A helical minibinder against an M67 family metallopeptidase

The surface that the binder covers on this M67 family metallopeptidase, from a Planctomycetota bacterium, spans a helix, parts of several strands and the neighboring loops. It mixes hydrophobic side chains with charged groups and exposed backbone.

Target sequence: MLEVARSIYEEMVAHAERAYPDECCGVMVGRLLGETNRVERIFEAANVAEVRRRDRFEMDPGGILVADGWARANGMDVVGFYHSHPDHPPVPSATDNERARPGFHDGYSFLILSIQKGKHAGGRSWTLSGDRLADEPLQIVAGR

Starting binder: MENMTLEQLEILYENILFIFKKKERSYKKNKKKMSREEKQKVSRDLMLKSAFLKVLMIEIKKKQ

In silico complex, binder last:
Amino acid sequence: MLEVARSIYEEMVAHAERAYPDECCGVMVGRLLGETNRVERIFEAANVAEVRRRDRFEMDPGGILVADGWARANGMDVVGFYHSHPDHPPVPSATDNERARPGFHDGYSFLILSIQKGKHAGGRSWTLSGDRLADEPLQIVAGR
Amino acid sequence: MENMTLEQLEILYENILFIFKKKERSYKKNKKKMSREEKQKVSRDLMLKSAFLKVLMIEIKKKQ
């Protein structure tokens, strides 16, 4: 399950709306609490894809190192990643499944934000189950 | 890294790549027997090494 404060969820939505019509991406940092990944902070990452940014992204690997360094300094962990789907539903593409399939993405949450005509249209969280991303509960919590 | 020679970066890259590949194979073989927490710890280490290898390759290409 992915748990995120509304203010943090809105940060990711704002990033996705600014990047529209391109896909955006970023890193979620927080705490592993049993079966729950709780987001405490996000780090926007550059989408460094050279072509077709409307339907693909490539996360700047330096962004992952920055997020992990902050997480370690604060007693936390990377708990997952987010990216946006401009004008498409918040459901994994074949490419999204391929990116998650390398054998070291177990236990991460993959949040996908749908941005329709430049506006947030929904979000869903996914986790690796075997070779595919499976739906997981997303809980957006009020004020902390 | 901006102070490392091309040869130093290549040696570091190959050393980290060797460790990464060995750990990745071991994880793939053993992960069915691991708890969720254990899998997440190994996955985070492998993810970090993967990101570091990509940064090293970017730096190597700059010096070529």

The binder has 64 residues in two helices. Its first helix meets the target loop bearing F104 and D106, while its second runs from target E35, past V78 and F81, to the target helix bearing P61, I64, L65 and D68. Every structure and outcome here is predicted, and none is measured. Each variant makes one swap in the working design, the best so far, and is compared with it.

L48A, in the second helix, is predicted to stabilize the complex. The leucine packs against target D68, whereas alanine only grazes L65, D68 and R72. The gain may come from withdrawing a bulky, nonpolar group from beside a carboxylate. A48 enters the working design.

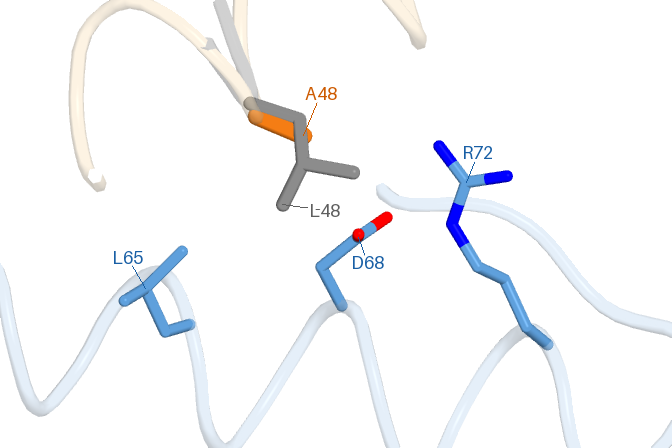
L48A beside target L65, D68 and R72, with the old side chain gray, the new one orange and target residues blue. Throughout, dashed lines are the polar contacts of just the one model drawn; the description keeps to bonds found in a majority of the models.

A51L makes the binder much less likely to bind, by the model. Alanine sits against target I64 and L65. Leucine also reaches P61, but binder I58 loses its own contact with that proline, suggesting that the extra bulk pushes the helices apart.

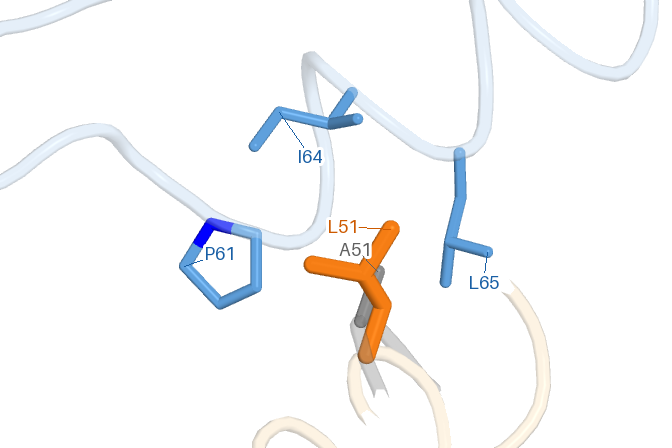
A51L with target P61, I64 and L65.

For A51F, the predicted effect is strongly negative. The ring touches the same three target residues as the leucine did. Both swaps add a contact yet fare badly, so this spot probably has room only for a small side chain, and A51 stays.

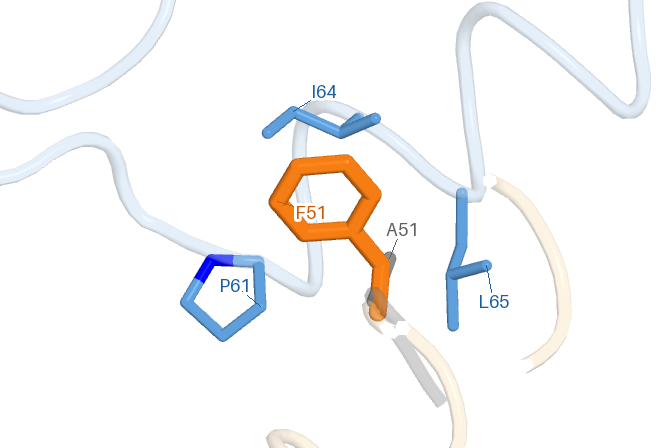
A51F with target P61, I64 and L65.

A48D is predicted to destabilize the complex severely. Where alanine makes only glancing contact, aspartate sets a negative charge close to target D68. Repulsion between the carboxylates is the likely cause.

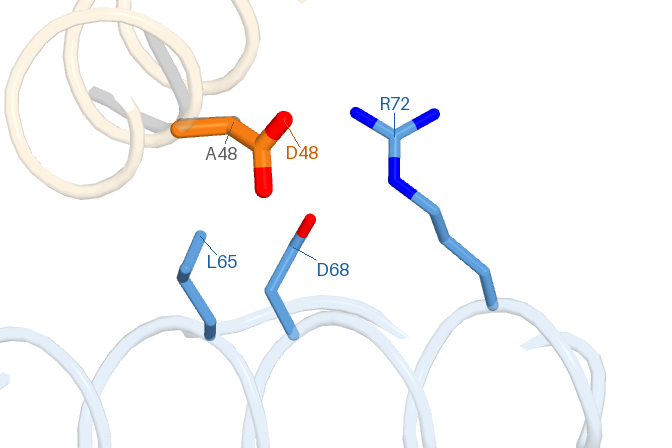
A48D with target L65, D68 and R72.

Y27W, in the first helix, is predicted to diminish binding. Tryptophan keeps the tyrosine's packing on target G103 and F104 but loses its hydrogen bond to D106. Binder K31's salt bridge to D106 also goes, as do some more distant contacts. The tyrosine hydroxyl seems to help secure this loop.

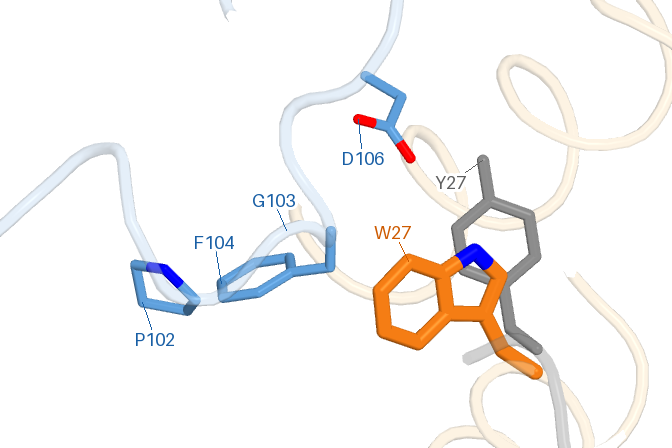
Y27W with target P102, G103, F104 and D106.

With S43V, the binder is more likely to bind, by the model. Serine hydrogen-bonds to the backbone of target F104, while valine packs against Y108, and that nonpolar contact may be worth more. Other contacts shift too: binder E24 gains a salt bridge to target R101, binder R36 loses one to E35, and binder Y27 trades packing on F104 for D106. V43 is carried forward.

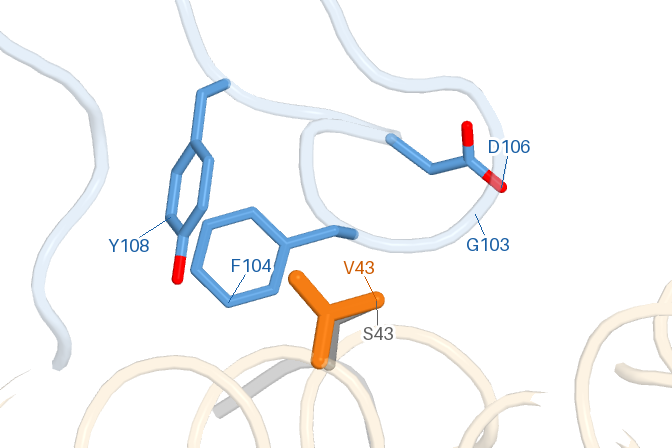
S43V with target G103, F104, D106 and Y108.

The predicted effect of V55A is negative. Valine rests on target P61, which alanine scarcely reaches. Trimming the side chain presumably gives up useful hydrophobic contact toward the end of the second helix, so valine remains.

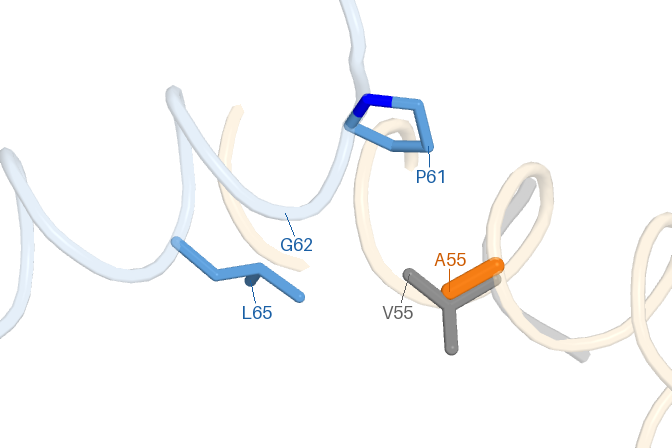
V55A with target P61, G62 and L65.

M47L is predicted to boost binding. Methionine lies against target I64, V78, F81 and D68; leucine keeps the three hydrophobic partners and drops the aspartate. A shorter, less flexible side chain may fit this hollow more neatly. The working design now carries A48, V43 and L47.

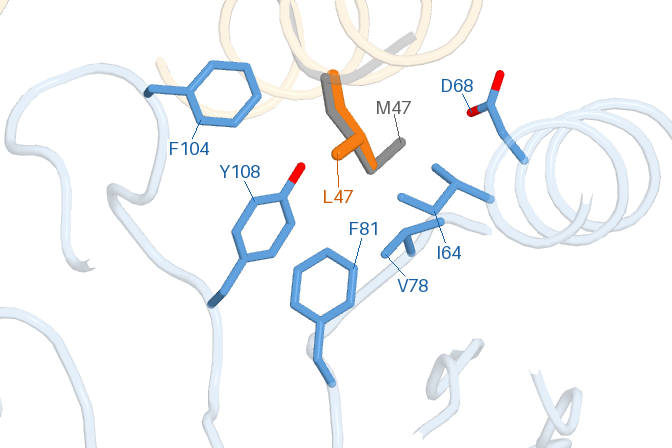
M47L with target I64, D68, V78, F81, F104 and Y108.

R36K leaves the binder less likely to bind, by the model. Arginine packs on target L32 and E35 and hydrogen-bonds to N37 and the backbone of G34. Lysine keeps the packing and forms a salt bridge with E35, but loses both hydrogen bonds. The branched guanidinium group apparently offers more than charge alone.

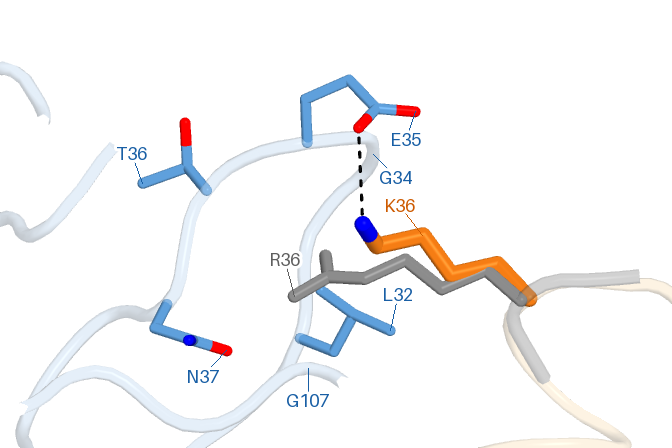
R36K with target L32, G34, E35, T36, N37 and G107.

E38Q has essentially no predicted effect. Neither side chain makes a lasting contact with the target, which would explain why removing the charge matters so little. The swap is not kept.

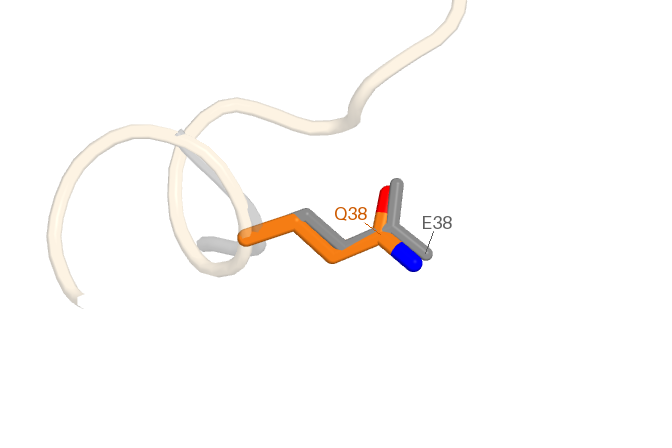
E38Q, with no target residue near enough to be drawn.

Y27E is predicted to diminish binding sharply. Tyrosine packs on target G103 and D106 and hydrogen-bonds to the latter. With glutamate, the model cannot place the binder reliably, so its contacts are unknown. Losing the ring and bringing an acid toward D106 could both contribute.

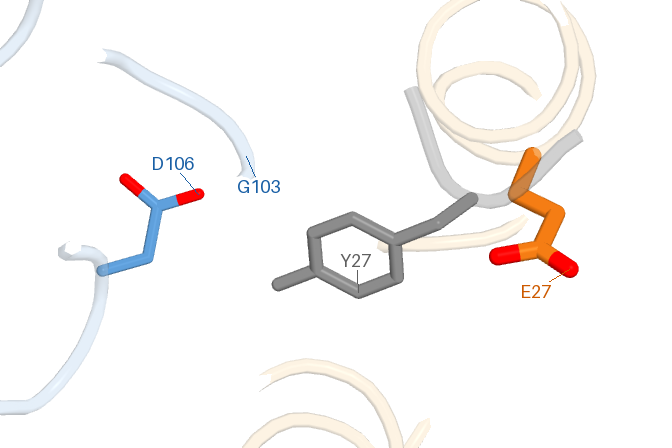
Y27E with target G103 and D106.

After F20M, the binder is about as likely to bind as before, by the model. Methionine packs against target F104 just as phenylalanine does, with some contacts gained and lost elsewhere. An aromatic ring appears unnecessary here, though the working design retains F20.

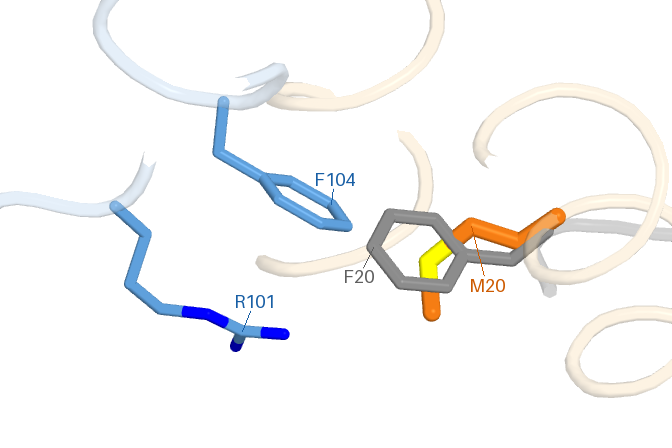
F20M with target R101 and F104.

The predicted effect of K31L is neutral. Lysine forms a salt bridge with target D106, and leucine only brushes that residue. The bridge therefore seems dispensable, as ion pairs exposed to water often are. With nothing gained, K31 stays.

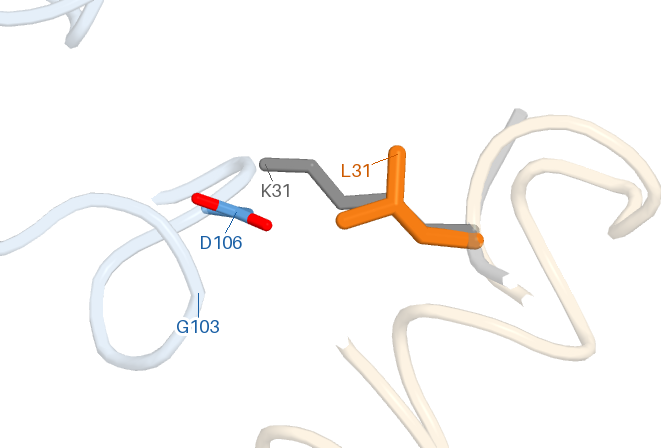
K31L with target G103 and D106.

R36E is predicted to destabilize the complex greatly, and no dependable pose emerges. Glutamate cannot donate arginine's hydrogen bonds to target G34 and N37, and it would bring a negative charge near E35. Either could account for the loss.

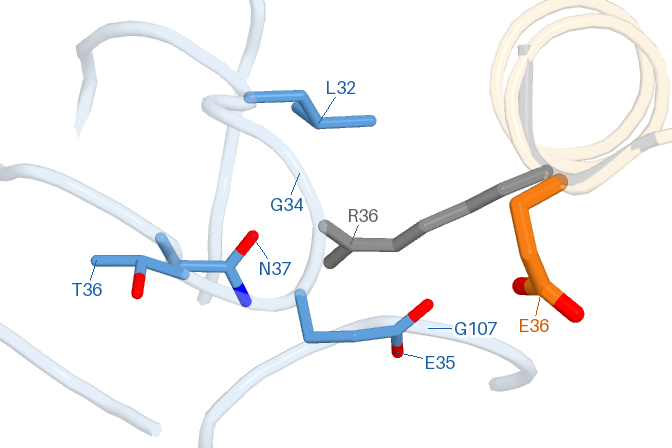
R36E, laid onto the earlier design's pose, with target L32, G34, E35, T36, N37 and G107.

K31Y makes the binder far less likely to bind, by the model. Tyrosine gives up the salt bridge and hardly meets target D106, but the same was true of the tolerated leucine. Binder K28 also loses contact with target G103, so the ring may disturb the local fit, although the contacts do not explain so large a drop.

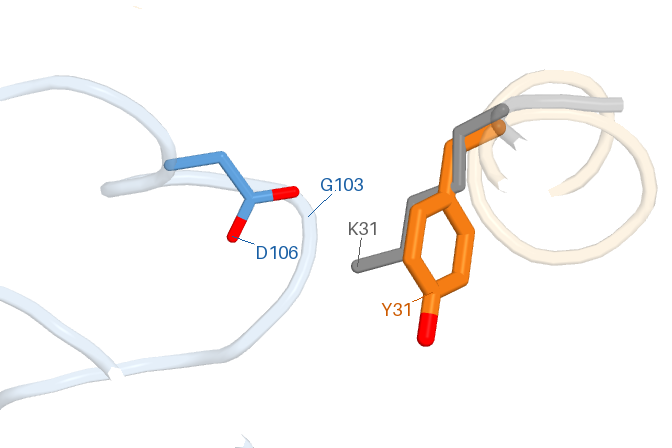
K31Y with target G103 and D106.

For Q40L, the predicted effect is heavily negative. Glutamine and leucine both pack on target L32, and binder R36 and R44 even gain contacts. The contacts offer no clear reason for the result.

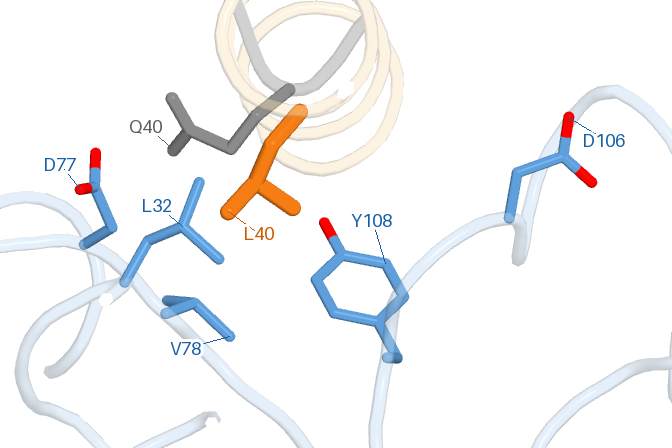
Q40L with target L32, D77, V78, D106 and Y108.

Q40D is predicted to diminish binding. Aspartate still touches target L32, but binder R36 loses its packing on L32 and E35 and its hydrogen bond to N37, which new contacts by binder V43 and R44 evidently do not offset. Together with Q40L, this suggests that glutamine's length and neutral amide suit the site.

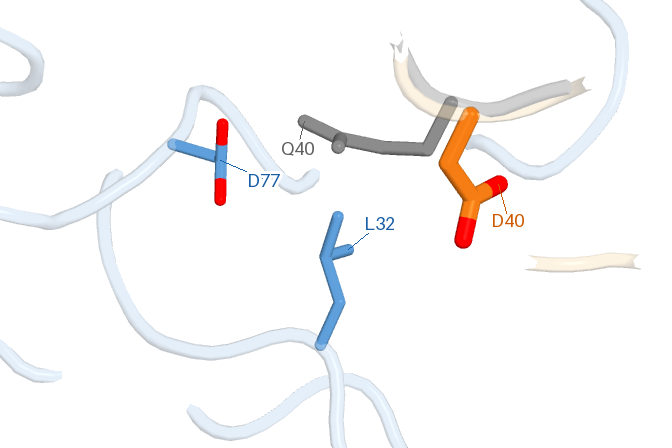
Q40D with target L32 and D77.

A48V is predicted to leave binding about the same, and alanine is retained. Valine packs against target D68, as the original leucine did, while several contacts change elsewhere. Touching D68 is thus not costly in itself, and leucine's greater size is the likelier drawback.

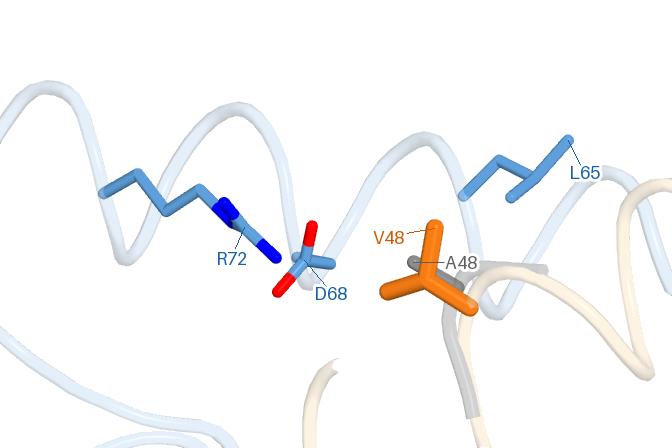
A48V with target L65, D68 and R72.

The best design overall combines S43V, M47L and L48A, all in the second helix. By the model, it is far more likely to bind than the starting design, and its interface is predicted with confidence.

Final binder: MENMTLEQLEILYENILFIFKKKERSYKKNKKKMSREEKQKVVRDLLAKSAFLKVLMIEIKKKQ

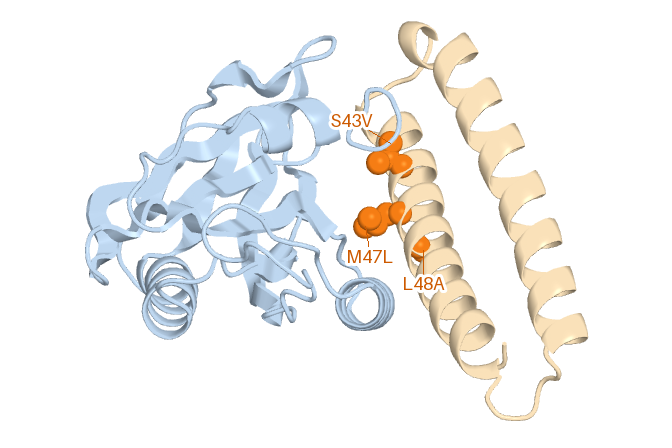
The whole final complex, with the target pale blue, the binder pale orange and the side chains that differ from the start as orange spheres.

Against this target, the predictions favor a central stretch of modestly sized hydrophobic side chains. On the binder, that means valine at 43 against target Y108, leucine at 47 among I64, V78 and F81, alanine at 51 against I64 and L65, and valine at 55 on P61. Position 48, beside target D68, does best small and uncharged, as alanine or valine. Position 20 can meet target F104 with either phenylalanine or methionine.

At the target's loops, the predictions favor specific polar groups on the binder: tyrosine at 27 to hydrogen-bond with D106, arginine at 36 to reach G34 and N37, and glutamine at 40 beside L32. Binder position 31 accepts lysine or leucine, and 38 accepts glutamate or glutamine. They weigh most heavily against bulk at 51, tyrosine at 31, leucine at 40, and acidic side chains at 27, 36 and 48, where the target presents carboxylates of its own.